# Editing a minibinder against the DnaA C-terminal domain

The target is a bacterial protein containing a domain of the type found at the C-terminus of DnaA, the initiator of chromosomal replication.

Target sequence: MPAIALKSRVGAYAIPGIIKDNSVMGIKLKVAELTGVGELIDVKLRDRHIVEARQIAMYISKQCTKASLAKIGLTCGGKDHATVLHACKTVSNLLETDVEYRKKYREVFEYYDLGVPVKRLRKFIDE

Starting minibinder, 82 residues: NYNGYSKEELKEIIKEILKKYAKEEEYEYYKEILFIAVDMGVPFEESIRDLESELKSEKDEKKRRGKRMLILLLRELLKEMQ

The two are predicted to dock like this:
């Protein structure tokens, strides 16, 4: 691996041999990017899309890191661990039951290999 | 948490502990939090440490009381599982 030659490139995750940043902060920033909320992910707004992105960041952090719920909450909007528990339940339920939610957020969940693993009679073919 | 208990057994224990310690108006709030923690397999000891850490910076007395109540409930759960 010519790691030295690759240091001049912009966009660390586009460089061969660079792994995903699977810290809670890295996940939050990637979710903000892929959902399009950007810096608004940290803003105390009740906009549905912003709330959903923040909850997705909490859920993915719980699935993909060993960080405590308190650490996840602190990083994802200064929320306590109970808020993170509720967010994870909400995201889990929506992934299970809401086709439009799965379509809307397919890219960010697929980035972390968190597609829906459940056998279903519903048509996933129109994905 | 494991200790030979199924998730359903843990939820029944949670209900009994809540009847003993929680006000009726707060019962569903604590039940939902503890049931989610059981469903997700969150270690109860880790939750206690998280709550203790949050208490160091929590200034709202109502929120502090709620976190203390969760710690008490989690400790009673651990006792029942020993």
């Amino acid at each position: 691996m010519p790691a030295i030659a690759l240091k001049s490139r912009v966009g660390a995750y586009a460089i061969p041999g660079i792994i995903k940043d699977n810290s809670v902060m890295g996940i939050k920033l990637k979710v903000a990017e892929l959902t399009g909320v950007g810096e608004l992910i940290d803003v105390k707004l009740r906009d549905r899309h912003i709330v959903e992105a923040r909850q997705i960041a909490m859920y993915i952090s719980k699935q993909c890191t060993k960080a405590s719920l308190a650490k996840i909450g602190l990083t994802c909007g200064g929320k306590d661990h109970a808020t993170v528990l509720h967010a994870c339940k909400t995201v889990s339920n929506l992934l299970e039951t809401d086709v439009e939610y799965r379509k809307k957020y397919r890219e960010v969940f697929e980035y972390y290999d968190l597609g829906v693993p459940v056998k279903r009679l519903r048509k996933f073919i129109d994905e | 948490n494991y200790n030979g208990y199924s998730k359903e057994e843990l939820k029944e224990i949670i209900k009994e502990i809540l009847k003993k310690y929680a006000k009726e108006e707060e019962y569903e709030y604590y039940k939902e939090i503890l049931f989610i923690a059981v469903d997700m397999g969150v270690p109860f000891e880790e939750s206690i440490r998280d709550l203790e850490s949050e208490l160091k910076s929590e200034k709202d007395e109502k929120k502090r009381r709620g976190k203390r109540m969760l710690i008490l409930l989690l400790r009673e759960l651990l006792k029942e599982m020993q």

The site was mostly helical, taking in target Tyr59, Lys62, Gln63, Leu69, Ala70 and a stretch from His81 to Ser92, with Ala67, Ser68 and Asp80 in loops. None of these binders was made or assayed, and every structure and binding effect is a prediction.

Each design was built from and compared with the reference, the best design so far, initially the starting minibinder. Edited residues always belong to the binder.

## Met40Ile and Glu54Trp

Met40, in helix 2, lay against target Lys62 and Cys88. Glu54, in helix 3, touched target Ala70 and Asp80 and hydrogen-bonded to the His81 backbone. The pair was predicted to be strongly affinity-reducing.

No reliable binding arrangement emerged. Tryptophan may have been too bulky to keep the backbone bond, but branched isoleucine could also have fitted poorly.

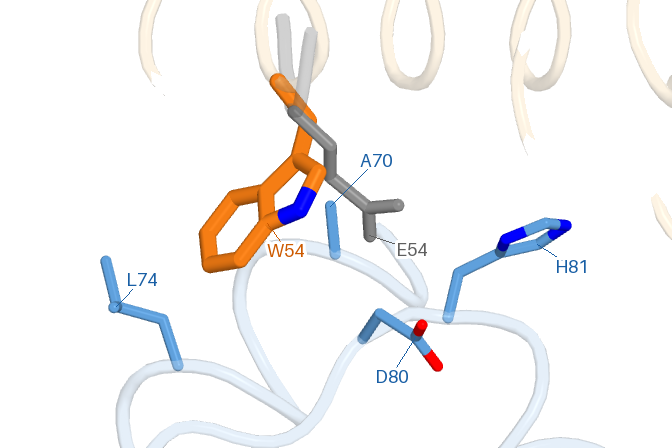
Glu54Trp overlaid on the reference pose near target Ala70, Leu74, Asp80 and His81, with the old side chain gray, the new one orange and target residues blue. Each close-up shows one of several predicted models, with close polar atoms joined by dashes; the discussion ignores those that don't recur across predictions.

## Ile48Val

Ile48, in helix 3, had no consistent contact with the target. Predicted affinity after the edit was essentially unchanged.

Valine also stayed clear of the target. The salt bridge from binder Lys67 to target Asp80 disappeared, suggesting that it contributed little here. The edit was not kept.

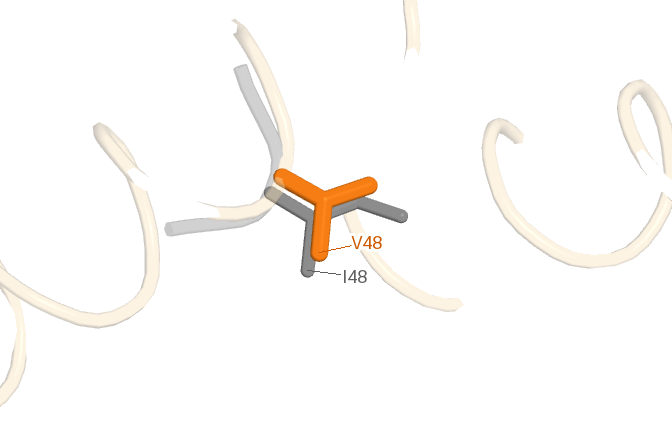
Ile48Val, with no target residue close enough to draw.

## Ile36Met and Val42Ala

Ile36, in helix 2, rested on target Leu85, His86 and Lys89, while Val42, in the following loop, touched target Leu69. These edits were expected to weaken the complex greatly.

The binder could not be placed with confidence. Methionine is more flexible than isoleucine and alanine is shorter than valine, so either could have loosened the hydrophobic packing.

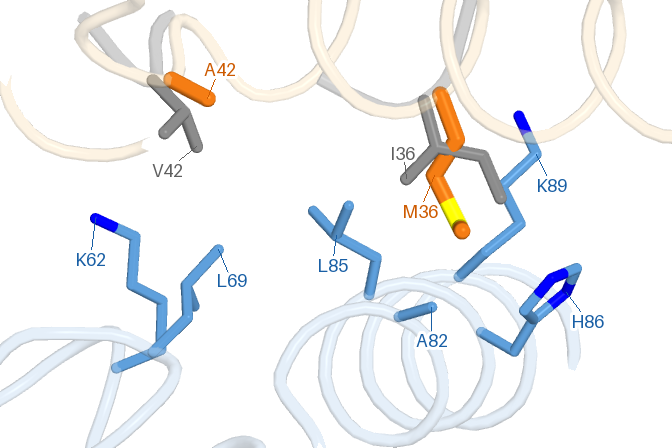
Ile36Met and Val42Ala overlaid on the reference pose, with target Lys62, Leu69, Ala82, Leu85, His86 and Lys89.

## Glu32Gln

Glu32, in helix 2, leaned on target His86. Its replacement was predicted to be strongly affinity-reducing.

The model gave no dependable pose. Glutamine has nearly the shape of glutamate, so the lost negative charge was the likely cause, perhaps because it complemented target His86 and nearby Lys89.

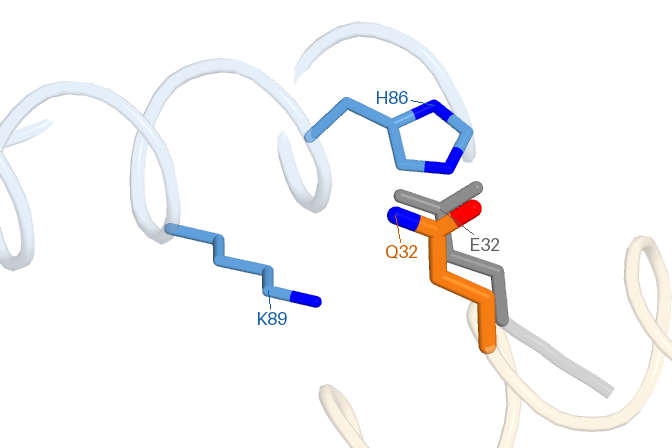
Glu32Gln beside target His86 and Lys89.

## Ile33Thr and Glu54Asp

Ile33, in helix 2, touched target Ala82. Glu54 bonded to the target His81 backbone and touched Ala70 and the like-charged Asp80. Computed affinity after both edits was about the same.

Thr33 exchanged the Ala82 contact for a hydrogen bond to target His86. Asp54 lost Ala70 but kept the backbone bond, and binder Asp50 gained a hydrogen bond to His81. Gains and losses may have balanced, and neither edit was kept.

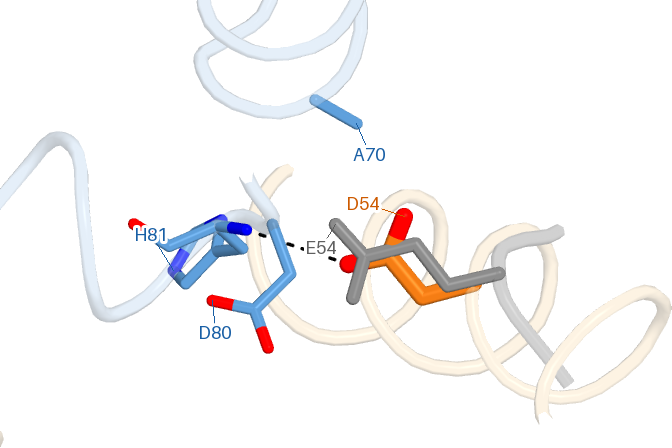
Glu54Asp with target Ala70, Asp80 and His81.

## Glu46Arg

Glu46, in helix 3, only grazed target Ala67, Ser68 and Leu69. The edit was expected to weaken the complex severely.

No convincing pose remained. Such light contacts hardly explain the loss, but a long, positive side chain may have been unwelcome on a surface that includes target Lys62.

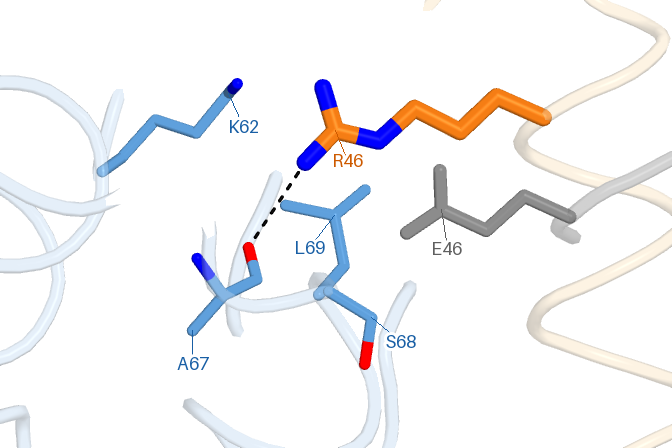
Glu46Arg near target Lys62, Ala67, Ser68 and Leu69.

## Met40Phe and Leu51Val

Met40 touched target Lys62 and Cys88, and Leu51, in helix 3, lay against target His81. Together the edits were predicted to be affinity-enhancing, and this design became the reference.

Phe40 settled on Cys88 and Lys89, Val51 kept the His81 contact, and binder Glu54 gained a further hydrogen bond to His81. The rigid ring may have covered the target helix better, or the smaller valine may have made room for His81.

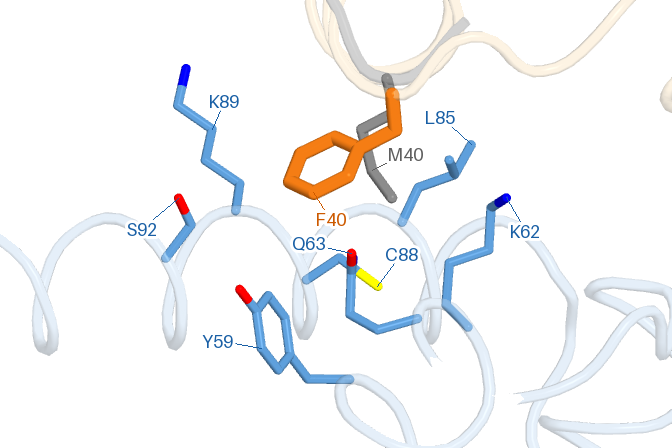
Met40Phe among target Tyr59, Lys62, Gln63, Leu85, Cys88, Lys89 and Ser92.

## Glu32Gln, Phe40Tyr and Val51Leu

Glu32 touched target His86, Phe40 covered Cys88 and Lys89, and Val51 met His81. Predicted affinity after the three edits was sharply reduced.

The binder had no trustworthy placement. Glu32Gln alone had done the same to the starting minibinder, so this result said little about tyrosine or leucine.

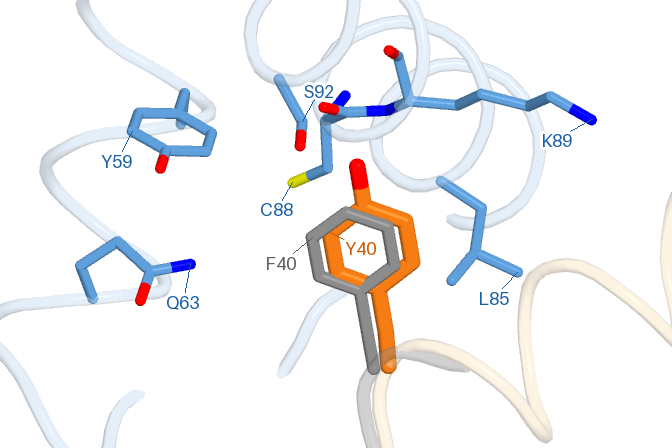
Phe40Tyr overlaid on the reference pose, with target Tyr59, Gln63, Leu85, Cys88, Lys89 and Ser92.

## Leu74Tyr

Binder Leu74, in helix 4, made no lasting target contact. The edit was expected to strengthen the complex and was carried into the reference.

Tyr74 hydrogen-bonded to target His81, while binder Glu54 gave up its packing and its added hydrogen bond there. Tyrosine's longer reach and polar tip probably gave the histidine a better partner.

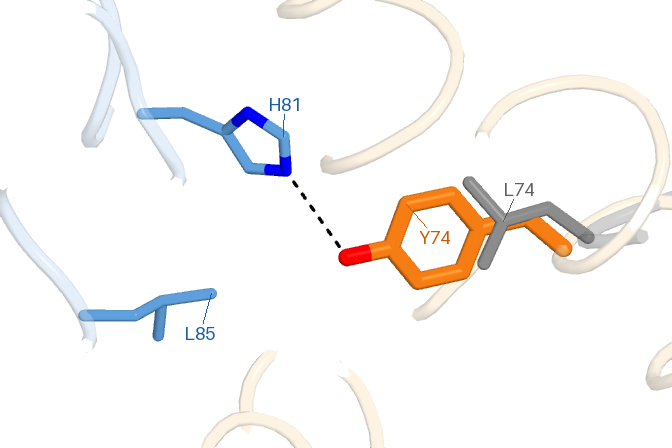
Leu74Tyr with target His81 and Leu85.

## Ala37Met and Glu46Asn

Ala37, in helix 2, sat against target Leu85, and Glu46 brushed target Ser68. The pair was predicted to be affinity-reducing.

Met37 still touched Leu85, but Asn46 lost contact with the target. Binder Glu54 recovered its packing and hydrogen bond with His81, without rescuing the design. Crowding at position 37 or the missing charge at 46 could have been responsible.

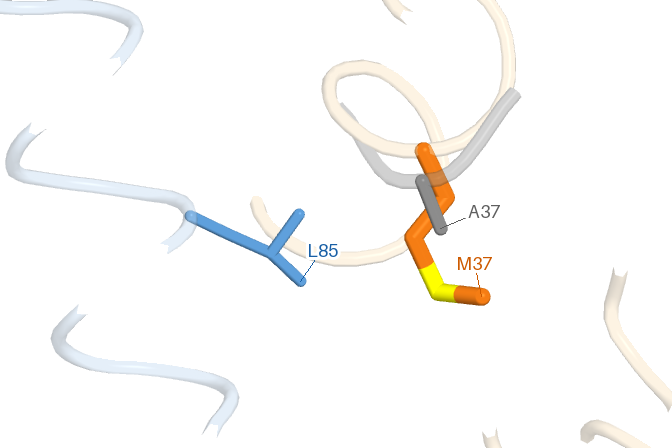
Ala37Met beside target Leu85.

## Lys59Thr and Arg75Lys

Binder Lys59, in a loop, and Arg75, in helix 4, both lay off the interface. Modelled affinity after the edits was about unchanged.

Neither replacement engaged the target, which probably explained the indifference. The reference stood.

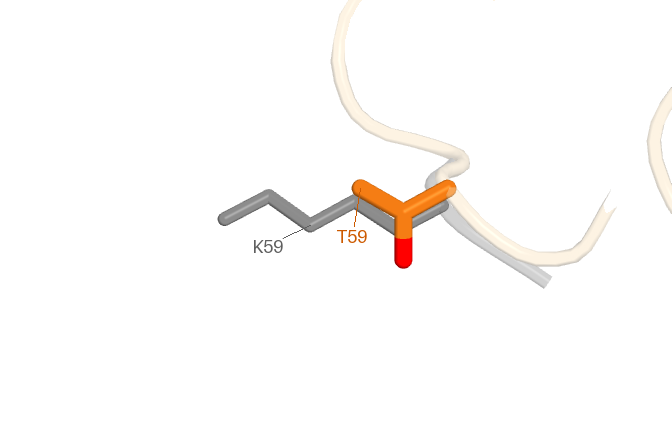
Lys59Thr, with no target residue within drawing range.

## Ile13Met

Ile13, in helix 1, had no regular partner on the target. The edit was expected to leave the complex much as it was.

Met13 found no partner either, and the binder apparently tolerated this hydrophobic exchange. It was not retained.

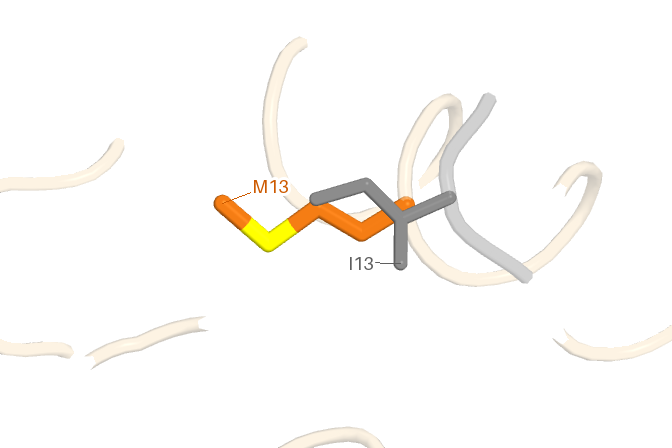
Ile13Met, with no target residue near enough to show.

## Ser47Gly, Ile48Val and Lys62Arg

Ser47 and Ile48, in helix 3, and binder Lys62, in helix 4, all lacked stable target contacts. The trio was predicted to be affinity-enhancing and joined the reference.

Gly47 lightly touched target His81, and binder Asp50 and Glu54 now packed against that histidine. Val48 and Arg62 stayed off the target. Removing the serine side chain may have let helix 3 sit closer. Ile48Val had earlier seemed neutral alone, but the credit here could not be assigned to one edit.

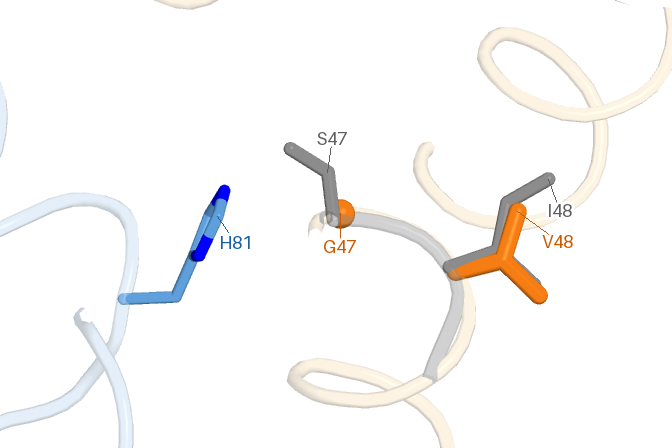
Ser47Gly and Ile48Val, shown with target His81.

## Glu54Met

Glu54 touched target Ala70, Asp80 and His81 and retained its bond to the His81 backbone, despite Asp80's matching charge. Predicted affinity after the edit was greatly reduced.

No credible pose was found. Methionine would relieve the charge repulsion but cannot replace a carboxylate's hydrogen bond. That bond probably mattered more, consistent with the tolerated aspartate design and the poor tryptophan design.

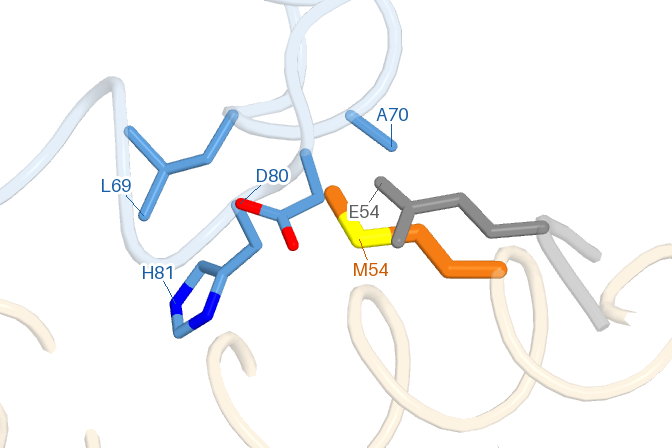
Glu54Met with target Leu69, Ala70, Asp80 and His81.

## Glu12Arg

Glu12, in helix 1, made no persistent target contact. The edit was expected to leave the complex essentially unchanged.

Arg12 also remained apart from the target, probably too distant for the charge reversal to matter. The edit was not kept.

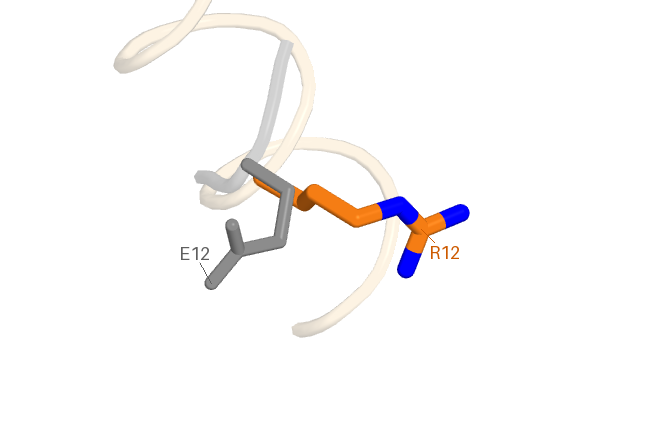
Glu12Arg, with no target residue close enough to appear.

## Glu46Arg on the updated reference

Glu46 now packed against target Ser68 and hydrogen-bonded to the Leu69 backbone. The edit was predicted to be affinity-reducing.

Arg46 merely skimmed Ser68, the backbone bond vanished, and binder Glu54 lost its packing on His81. The penalty was milder than before, but all the arginine and asparagine designs pointed to a preference for an acidic side chain here.

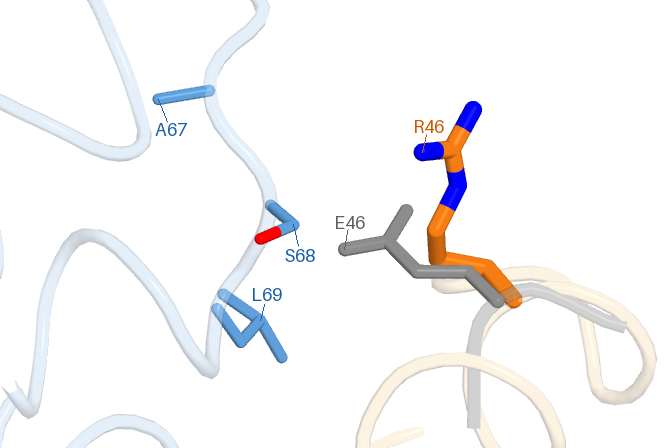
Glu46Arg beside target Ala67, Ser68 and Leu69.

## Ile14Val and Asp60Ser

Neither Ile14, in helix 1, nor Asp60, in a loop, held a contact with the target. Computed affinity after the edits was much reduced.

The binder adopted a different pose, although both new residues stayed off the target. Contacts did not explain this, though a disturbance of the binder's own fold was possible.

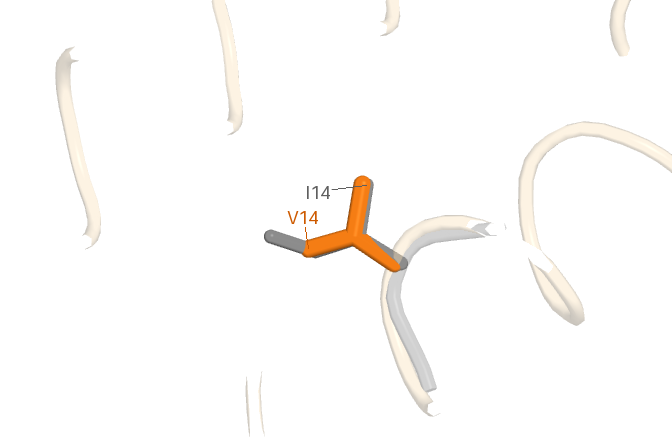
Ile14Val with the old binder overlaid on the new pose and no target residue close enough to draw.

## Ile36Asp and Lys67Arg

Ile36 rested on target Leu85, His86 and Lys89, and binder Lys67, in helix 4, formed a salt bridge with target Asp80. The edits were expected to weaken the complex.

Asp36 kept those neighbours, adding a hydrogen bond to His86 and a salt bridge to Lys89, while Arg67 only grazed Asp80. Binder Asp39 gained contact with target Lys89, and Phe40 with target Tyr59 and Lys62. However, binder Glu32 left His86, Val51 left His81, and Asp50 lost its bond to Ser68. The new polar contacts may not have repaid this shift and the cost of burying a charge against Leu85.

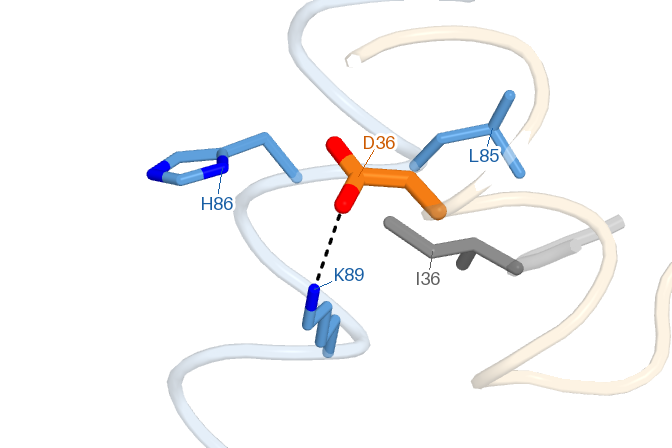
Ile36Asp with target Leu85, His86 and Lys89.

## What the predictions favor at this site

The best design carried Met40Phe, Ser47Gly, Ile48Val, Leu51Val, Lys62Arg and Leu74Tyr. It was predicted to bind far better than the start, with a confidently modelled interface.

Final sequence: NYNGYSKEELKEIIKEILKKYAKEEEYEYYKEILFIAVDFGVPFEEGVRDVESELKSEKDERKRRGKRMLILLYRELLKEMQ

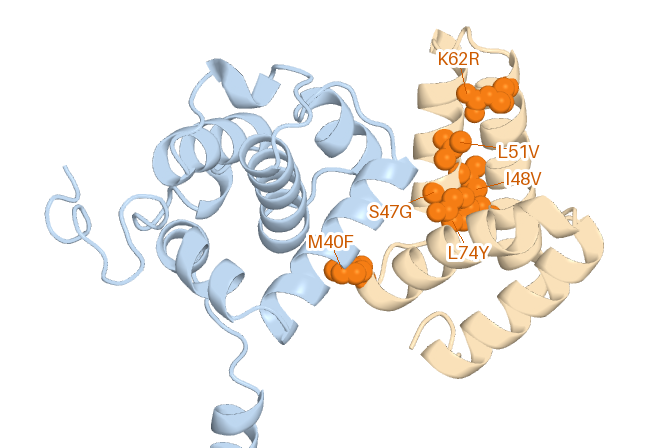
The final complex, with the target pale blue, the binder pale orange and side chains that differ from the start as orange spheres.

The predictions favored a hydrophobic strip along helix 2 and its following loop: Ile33 on target Ala82, Ile36 and a small Ala37 on Leu85, Phe40 on Cys88 and Lys89, and Val42 on Leu69. Most of these positions were only edited in combination, so their individual preferences remained uncertain.

Target His81 was best surrounded by small residues at binder positions 47 and 51 and a hydrogen-bonding tyrosine at 74. Acidic binder side chains supplied the other anchors: Glu32 by target His86, Glu46 and Asp50 at Ser68 and the neighbouring backbone, and glutamate or possibly aspartate at 54 for the His81 backbone. The salt bridge from binder Lys67 to target Asp80 seemed less essential.

The predictions argued against neutralizing Glu32, reversing the charge at 46 or making position 54 hydrophobic, and less clearly against putting a charge at 36. Edits away from the interface were often neutral, but could not be assumed harmless.